The target is the RNA-binding protein Hfq from Bacillus: MEETKLKVLQKERNRNRNRNRNTVSLQEKLLQEAMQEKKNVTLILLKGFHIKGTIQGYDLYSILIEAEGKQQLVYKHAISTIRF

The starting antibody Fv, numbered sequentially along each chain, is: VH: QVQLLESGGKLVKPGGSLRLSCAASGFTFSFFSMIWIRQAPGKGLEWISYINSVGNRKIYADSLMGRFTISRDNAKNSLYLQMNSLRTEDTAVYYCARREFLLTLSSGSHTLVDHWGQGTLVTVSS VL: DIVMTQSPLSLPVTPGEPASISCRSSQSLLHPFGINLLEWYLQKPGQSPQLLIYLGSNRASGVPDRFSGSGSGTDFTLKISRVEAEDAGVYYCMQIRNYPQTFGGGTKVEIK

Modelled complex:
């Protein structure tokens, strides 16, 4: 009885972890490629502003973008869409 | 409307040189990486070169053996392919292309859109 | 270079019938982040190529849902559930895993 519940909970946790990895993996691949290829990207913010520039760095929560010689740290929470 | 128009294709002798142009309109050219792709008559597609948006990263297919140079002039919205030491196997229609990938962070939804020019024919023959 | 092998080379199809095109790569196209770096293109007679499928299975904008991509790693399939006259042309797979990016040899679909 409890063994079955534990197996179900472990299986659900494994599925959730795998789904989250795949979503983060596409974003990670695109950000990594954009940096490596020095591509201009567009960050479309939730408020509707656009920031266009090259990605200088990123982590789980933020993107460092450079436009016209000036760097900005933009939190991903503020971003709706990235155009690569 | 995004438009890409190749020009400069013509008949040249083996060993000759030729510069192809690709005129871009309907989008901010300086924000996009560009590629050249060719297709020999009756044959398949061959990726040949890439240039990033600022022009400081360039990649070539090994089959070009260093004979071609990709470049861009963002002020003129133009992409170029300088072809030197031309050989008969370089006979092809040459296409320029760009791509756009959109990723929405909240949902993870995405779209890829490609645009290709109509191509310009290069014929290398004695 | 990653070699892309398509089959068949030619595929005559009666309108309304299904079609299936195979693409095999010499190396896995599955990126370590869990995504397949494989695209499908259609070149209609007299036209430039156009994107049909990206990342193995995602339809590009405006592509009818009769087109579907499947497979993973080294083996990929493009299916057309009910072929229409405008589907005639040459279909190419392309890998974007490594530079140089490479195409398959093409599959010519002819409508009978």
């Amino acid at each position: 009885m409890e063994e079955t519940k534990l197996k179900v909970l472990q299986k659900e946790r494994n599925r959730n972890r795998n789904r989250n990895r795949n979503t983060v993996s596409l974003q990670e691949k695109l950000l990594q490629e954009a940096m490596q290829e020095k591509k201009n990207v567009t960050l479309i913010l939730l408020k509707g502003f656009h920031i266009k520039g090259t990605i200088q760095g990123y982590d789980l929560y933020s993107i460092l973008i450079e436009a016209e010689g000036k760097q900005q740290l933009v939190y991903k929470h503020a971003i709706s869409t990235i155009r690569f | 409307q995004v438009q890409l128009l190749e020009s400069g294709g013509k008949l040249v002798k083996p060993g000759g040189s030729l510069r192809l142009s690709c005129a871009a309109s309907g989008f901010t050219f300086s924000f996009f990486s560009m590629i050249w792709i060719r297709q020999a008559p009756g044959k398949g597609l061959e990726w040949i070169s890439y240039i990033n948006s600022v022009g400081n990263r360039k990649i070539y297919a090994d089959s070009l053996m260093g004979r071609f140079t990709i470049s861009r002039d963002n002020a003129k919205n133009s992409l170029y392919l300088q072809m030197n030491s031309l050989r008969t196997e370089d006979t092809a229609v040459y296409y320029c292309a760009r791509r756009e990938f959109l990723l929405t962070l909240s949902s993870g939804s995405h779209t890829l859109v490609d645009h290709w020019g109509q191509g310009t024919l290069v014929t290398v023959s004695s | 270079d990653i070699v892309m092998t398509q089959s068949p080379l030619s595929l005559p199809v009666t309108p309304g019938e299904p079609a299936s095109i195979s693409c095999r790569s010499s190396q896995s196209l599955l990126h370590p982040f869990g995504i397949n770096l494989l695209e499908w293109y259609l070149q209609k007679p007299g036209q430039s190529p156009q994107l049909l499928i990206y990342l193995g299975s995602n339809r590009a904008s405006g592509v009818p849902d009769r087109f579907s991509g499947s497979g993973s790693g080294t083996d990929f399939t493009l299916k057309i559930s009910r072929v229409e006259a405008e589907d005639a042309g040459v279909y190419y797979c392309m890998q974007i895993r490594n530079y140089p990016q490479t195409f398959g040899g093409g599959t010519k679909v002819e409508i009978k």

All structures and binding effects described here are inferred by computation, and none is observed in an experiment.

## Trial 1: Heavy-chain His110

Upon replacement of heavy-chain histidine 110 with asparagine, the complex is predicted to form less readily. Both side chains rest against target Leu26 from CDR-H3, but in the variant heavy-chain Tyr50 and Asn52 lose their packing against target Glu37. The smaller amide may alter how the antibody sits. The starting design remains the baseline.

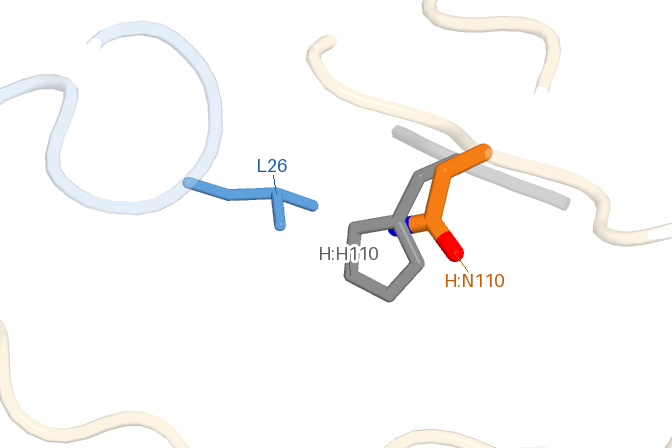
Heavy-chain histidine 110 to asparagine near target Leu26, with the old side chain gray, the new one orange and the target blue. Only one of the repeated predictions is pictured each time, with dashes for its possible hydrogen bonds; the text goes by what most predictions agree on, which may be fewer bonds.

## Trial 2: Heavy-chain Ser53

Heavy-chain serine 53 to tyrosine is a large predicted loss for binding. This CDR-H2 serine hydrogen-bonds to the backbone of target Asn40, whereas the variant cannot be placed reliably on the target. A site suited to a short hydroxyl probably lacks room for an aromatic ring.

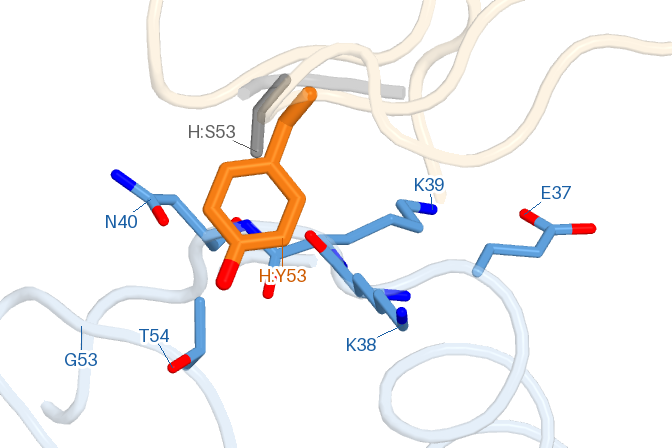
Heavy-chain serine 53 to tyrosine, overlaid on the baseline pose near target Glu37, Lys38, Lys39 and Asn40.

## Trial 3: Heavy-chain Leu103 and light-chain Phe33

Heavy-chain leucine 103 to phenylalanine and light-chain phenylalanine 33 to isoleucine, when placed in the baseline, shift predicted binding very unfavorably. Leu103 lies against target Gln27 and Phe84 and pairs its backbone with Ile82. Light-chain Phe33 covers target Ser25, Glu28, Lys29 and Gln32, with a backbone hydrogen bond to Ser25. The variant has no dependable pose, and either change of shape could be responsible.

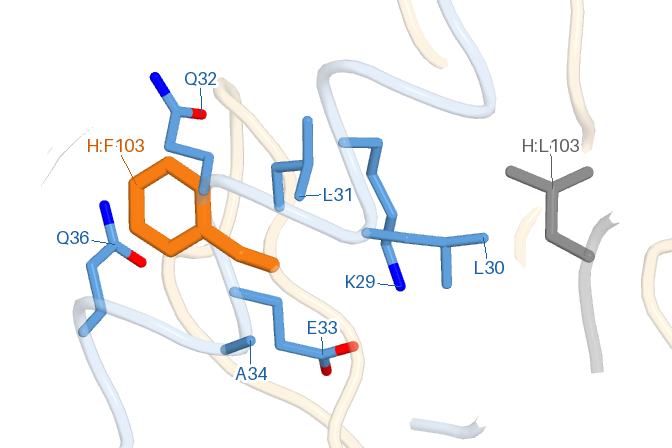
Heavy-chain leucine 103 to phenylalanine, overlaid on the baseline pose near target Lys29, Leu30 and Glu33.

## Trial 4: Heavy-chain Tyr50 and Leu102

The computed verdict on heavy-chain tyrosine 50 to glutamine with leucine 102 to proline is greatly reduced binding. Tyr50 both touches and hydrogen-bonds to target Glu37, while Leu102 lies over target Thr81 and Arg83. The variant's placement is uncertain. Glutamine removes a rigid ring, and proline may distort a loop that pairs with a target strand, but their effects cannot be separated.

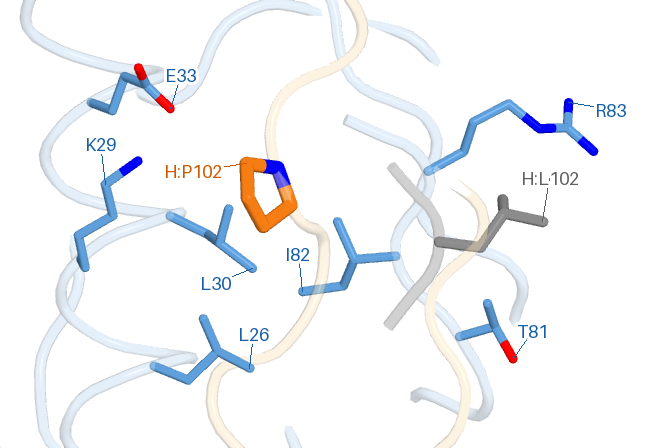
Heavy-chain leucine 102 to proline, overlaid on the baseline pose near target Thr81, Ile82 and Arg83.

## Trial 5: Heavy-chain Val54 and light-chain His31

With heavy-chain valine 54 to aspartate and light-chain histidine 31 to arginine, the complex is expected to form far less readily. Val54 only grazes target Lys38 and Asn40, and His31 rests against target Lys29. No credible arrangement emerges. Arginine may be repelled by Lys29, although the aspartate could also contribute.

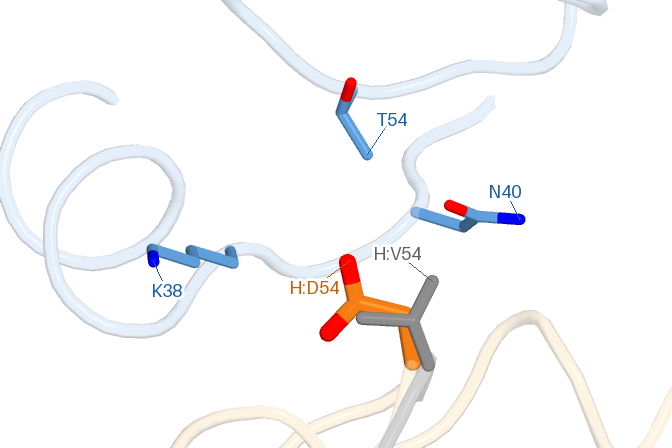
Heavy-chain valine 54 to aspartate, overlaid on the baseline pose near target Lys38, Asn40 and Thr54.

## Trial 6: Heavy-chain His110

Heavy-chain histidine 110 to valine is a severe loss for modelled binding. The histidine's contact with target Leu26 gives way to an ill-defined complex. A leucine neighbor might seem to invite a hydrophobic partner, yet neither valine nor asparagine matches histidine, suggesting that the flat ring matters.

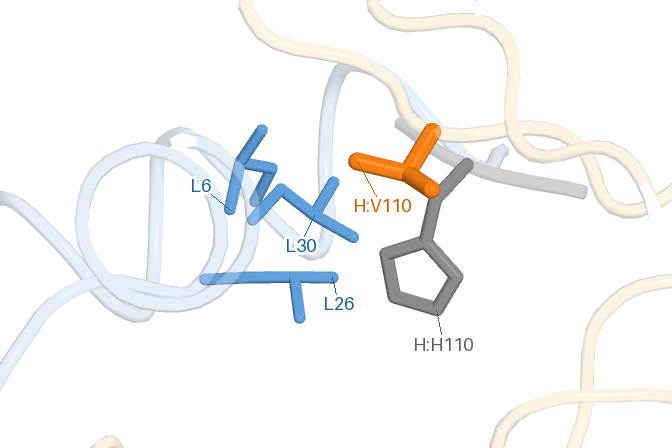
Heavy-chain histidine 110 to valine near target Leu6, Leu26 and Leu30.

## Trial 7: Heavy-chain Glu100

Introduced into the baseline, heavy-chain glutamate 100 to lysine moves predicted binding sharply downward. The glutamate lies along target Arg83 and forms a salt bridge with it, while the variant finds no reliable position. Reversing the charge probably turns that attraction into repulsion.

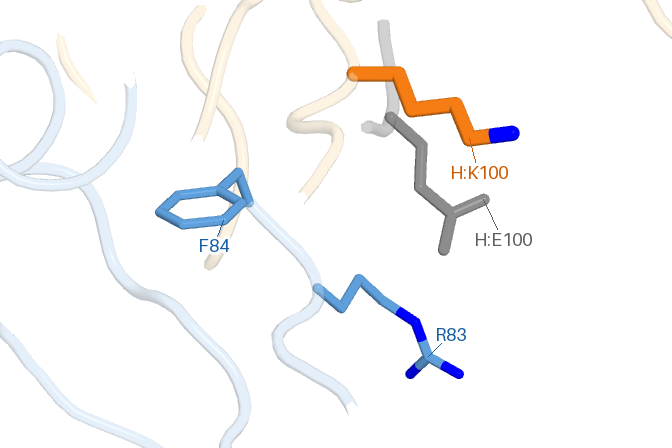
Heavy-chain glutamate 100 to lysine, overlaid on the baseline pose near target Arg83 and Phe84.

## Trial 8: Heavy-chain Arg99

For heavy-chain arginine 99 to leucine, the predicted verdict is much weaker binding. Arg99 only brushes target Phe84, so direct contacts do not explain why the pose becomes uncertain. The arginine may support CDR-H3 from its base.

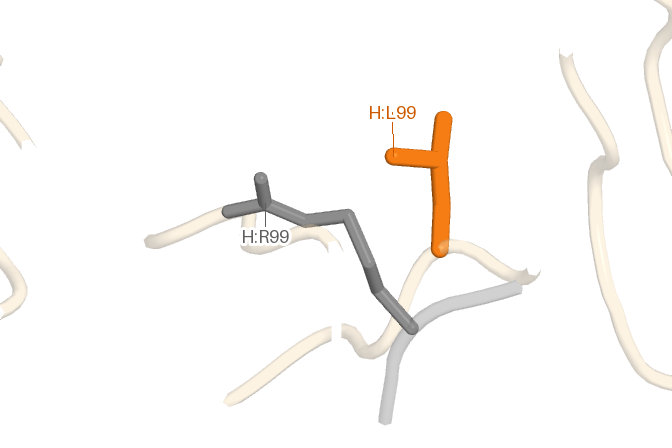
Heavy-chain arginine 99 to leucine, overlaid on the baseline pose, with no target residue near enough to draw.

## Trial 9: Heavy-chain Phe101

When heavy-chain phenylalanine 101 becomes tryptophan, the modelled complex forms far less readily. Phe101 nestles against target Leu26 and Leu30, and its backbone hydrogen-bonds to that of Phe84. The variant has no convincing fit. Its larger ring may be unable to occupy this hydrophobic patch while preserving the backbone pairing.

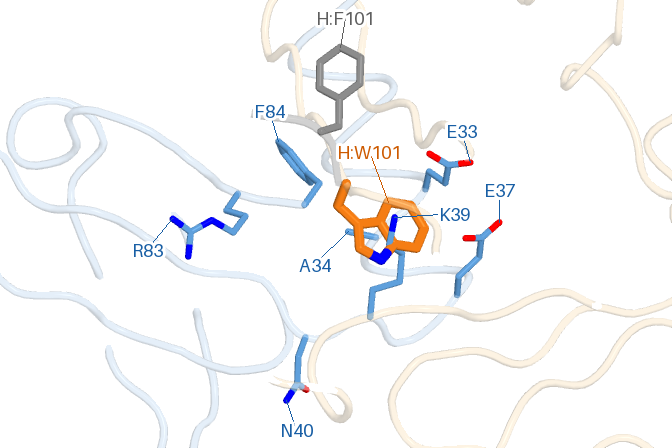
Heavy-chain phenylalanine 101 to tryptophan, overlaid on the baseline pose near target Glu33, Glu37, Arg83 and Phe84.

## Trial 10: Heavy-chain Phe31

Heavy-chain phenylalanine 31 to aspartate is a predicted gain for binding. In CDR-H1, the phenylalanine leans on target Asn40 and Lys52, whereas aspartate forms salt bridges with Lys52 and Arg83. Matching these positive charges apparently outweighs losing both the ring and the packing of heavy-chain Asn52 against target Glu37. This variant becomes the baseline.

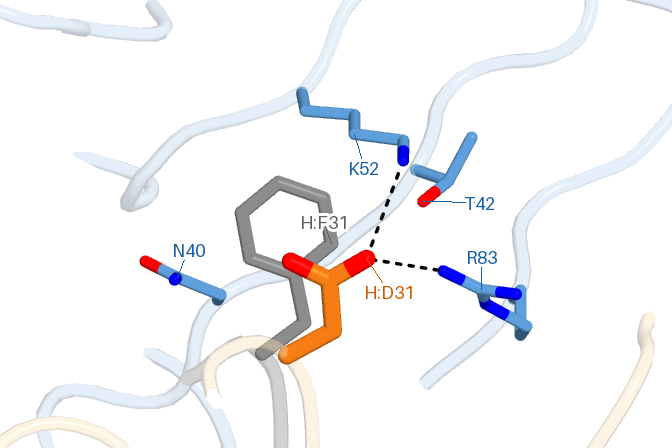
Heavy-chain phenylalanine 31 to aspartate near target Asn40, Thr42, Lys52 and Arg83.

## Trial 11: Light-chain His31 and Phe33

Light-chain histidine 31 to arginine and phenylalanine 33 to threonine, when placed in the new baseline, shift computed binding unfavorably. Position 31 leaves target Lys29 for salt bridges with Glu33 and Glu37. Position 33 leaves target Ser25, Glu28 and Lys29 to touch Gln32 and hydrogen-bond to Glu33.

Meanwhile, heavy-chain Ser30 loses its hydrogen bond to target Asn40, and Tyr50 and Asn52 lose theirs to Glu37. The new bonds seem to come at the expense of a better arrangement, and the pair is not kept.

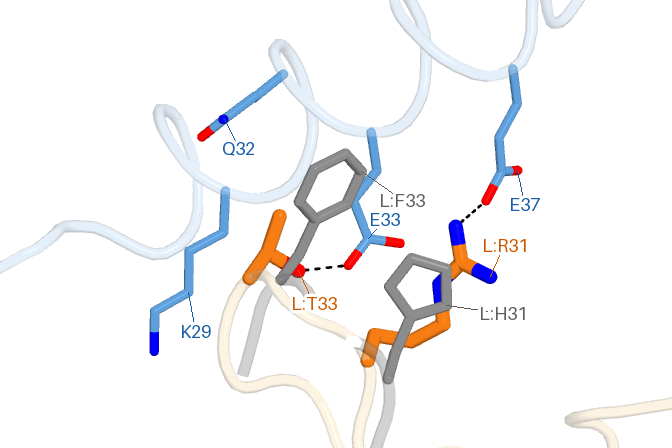
Light-chain histidine 31 to arginine and phenylalanine 33 to threonine, with the old binder overlaid on the new pose, near target Lys29, Gln32, Glu33 and Glu37.

## Trial 12: Heavy-chain Glu100 and Leu103

The modelled verdict on heavy-chain glutamate 100 to leucine with leucine 103 to phenylalanine is sharply reduced binding. Leucine cannot reproduce the salt bridge to target Arg83, and phenylalanine may crowd the space Leu103 fills among target Gln27, Leu30 and Phe84. The pose is unresolved, and neither replacement can be singled out.

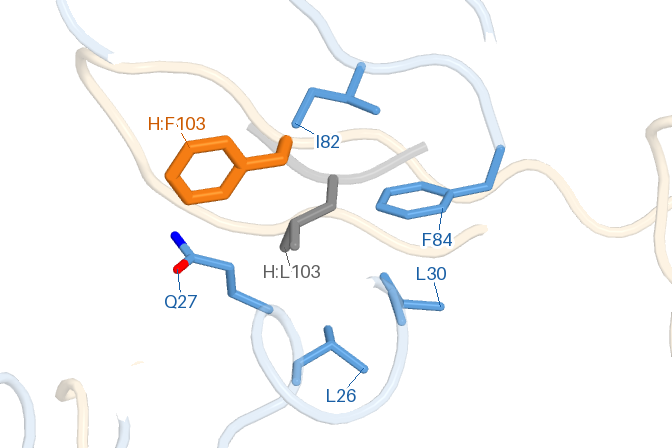
Heavy-chain leucine 103 to phenylalanine near target Leu26, Gln27, Leu30, Ile82 and Phe84.

## Trial 13: Heavy-chain Arg57 and light-chain Phe33

Upon changing heavy-chain arginine 57 to lysine and light-chain phenylalanine 33 to threonine, the complex is predicted to form more readily. Arg57 presses against target Glu37, while lysine only skims Gln36 and Glu37. Thr33 exchanges the ring's contacts with target Ser25, Glu28 and Lys29 for Val24 and Ser25. A compact side chain may suit this target loop, but the gain belongs to the pair, and both replacements enter the baseline.

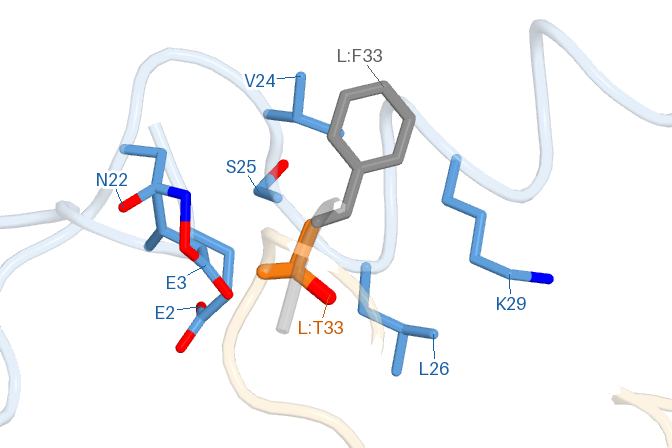
Light-chain phenylalanine 33 to threonine near target Val24, Ser25, Leu26 and Lys29.

## Trial 14: Heavy-chain Leu102

Heavy-chain leucine 102 to alanine is roughly binding-neutral in the prediction. Leucine covers target Thr81 and Arg83, while alanine makes only glancing contact with these and Ile82. Heavy-chain Phe101 gains packing against target Phe84 as Leu103 loses it. Target Arg83 also loses its salt bridge to heavy-chain Asp31 and its packing with Glu100. Bulk at position 102 thus seems dispensable, though the baseline keeps leucine.

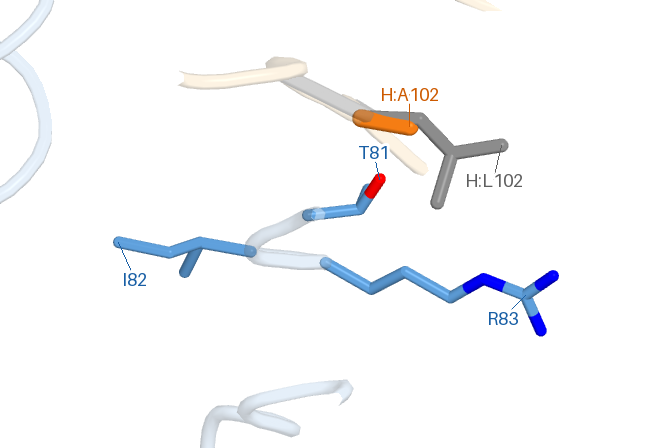
Heavy-chain leucine 102 to alanine near target Thr81, Ile82 and Arg83.

## Trial 15: Light-chain His31

Placed alone in the baseline, light-chain histidine 31 to arginine shifts expected binding very unfavorably. Histidine rests against target Lys29, but the variant has no trustworthy pose. A long, positive side chain may be ill suited beside that lysine, consistent with its turning toward glutamates in trial 11.

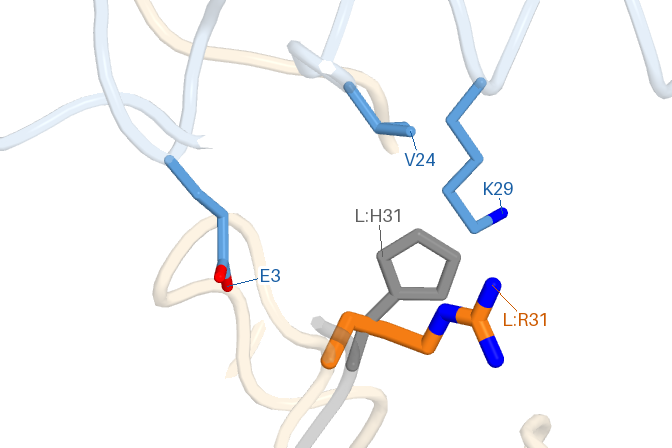
Light-chain histidine 31 to arginine, overlaid on the baseline pose near target Glu3, Val24 and Lys29.

## Trial 16: Heavy-chain His110

The predicted verdict on heavy-chain histidine 110 to leucine is greatly reduced binding. Histidine touches target Leu26, whereas the leucine variant cannot be positioned with confidence. Since asparagine costs less than valine or leucine, both polarity and ring shape may count here.

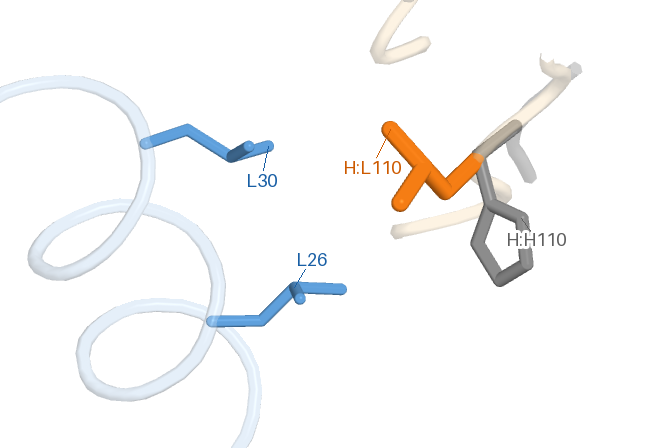
Heavy-chain histidine 110 to leucine near target Leu26 and Leu30.

## Trial 17: Heavy-chain Ser53

After heavy-chain serine 53 to proline, the complex is computed to form much less readily. Serine touches target Asn40 and hydrogen-bonds to its backbone, while proline keeps no consistent target contact. Taken with the tyrosine result, this suggests a need for a small hydrogen-bond donor.

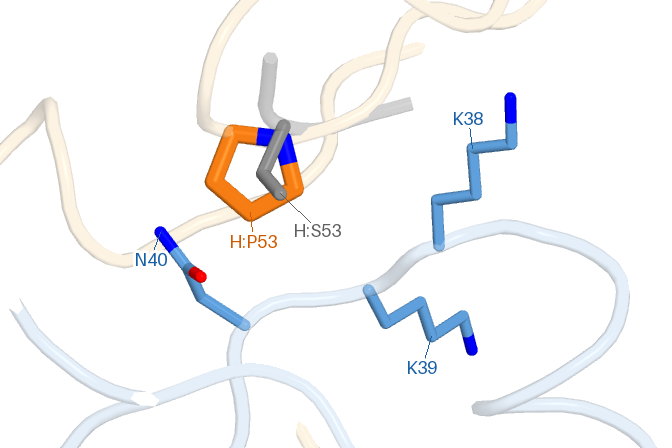
Heavy-chain serine 53 to proline near target Lys38, Lys39 and Asn40.

## Trial 18: Heavy-chain Phe32

Heavy-chain phenylalanine 32 to tyrosine is approximately neutral for predicted binding. Packing against target Arg83 gives way to a hydrogen bond with the same residue. That arginine already has two acidic partners in the baseline, so another polar contact may add little. Phenylalanine stays.

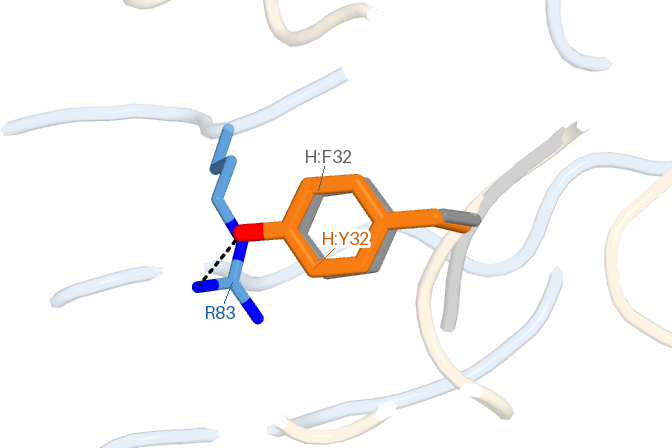
Heavy-chain phenylalanine 32 to tyrosine beside target Arg83.

## What the predictions favor

The best design overall comes from trial 13 and carries heavy-chain Asp31 and Lys57 with light-chain Thr33. Its interface is modelled with confidence, and its predicted binding is far better than that of the starting design.

Its sequence is: VH: QVQLLESGGKLVKPGGSLRLSCAASGFTFSDFSMIWIRQAPGKGLEWISYINSVGNKKIYADSLMGRFTISRDNAKNSLYLQMNSLRTEDTAVYYCARREFLLTLSSGSHTLVDHWGQGTLVTVSS VL: DIVMTQSPLSLPVTPGEPASISCRSSQSLLHPTGINLLEWYLQKPGQSPQLLIYLGSNRASGVPDRFSGSGSGTDFTLKISRVEAEDAGVYYCMQIRNYPQTFGGGTKVEIK

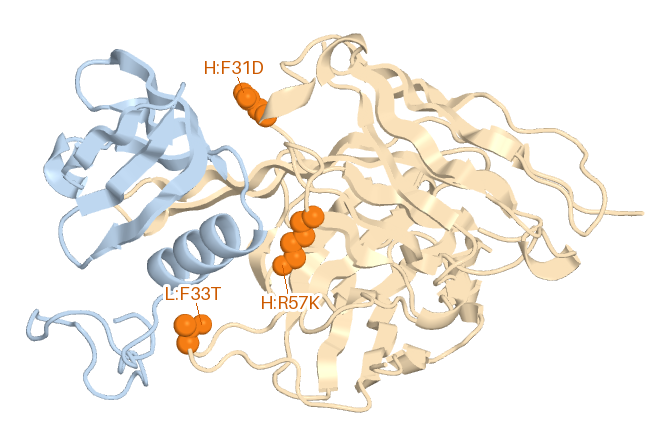
The final complex, with the target pale blue, the binder pale orange and side chains that differ from the start as orange spheres.

The predictions favor a CDR-H3 that pairs its backbone with the target's last strand, heavy-chain Phe101, Leu103 and Leu105 bonding to target Phe84, Ile82 and Ser80 respectively. Their hydrophobic side chains cover target Leu26, Leu30, Gln27, Phe84 and Ile79, while heavy-chain His110 adds a polar ring against Leu26.

Around this core, they favor acidic side chains at heavy-chain positions 31 and 100, facing target Lys52 and Arg83. Small, polar heavy-chain Ser53 holds the target Asn40 backbone, and heavy-chain Tyr50 and Asn52 join light-chain Tyr99 in hydrogen-bonding to target Glu37. Light-chain His31 suits target Lys29, and light-chain Thr33 is favored in combination with heavy-chain Lys57. Heavy-chain position 102 tolerates alanine, and position 32 tolerates tyrosine.

The predictions argue against positive charge at heavy-chain 100 or arginine at light-chain 31, extra bulk at heavy-chain 53 or 101, proline at heavy-chain 53, and aliphatic replacements for heavy-chain Arg99 or His110. They also disfavor new salt bridges that come at the cost of the existing hydrogen bonds to target Glu37 and Asn40.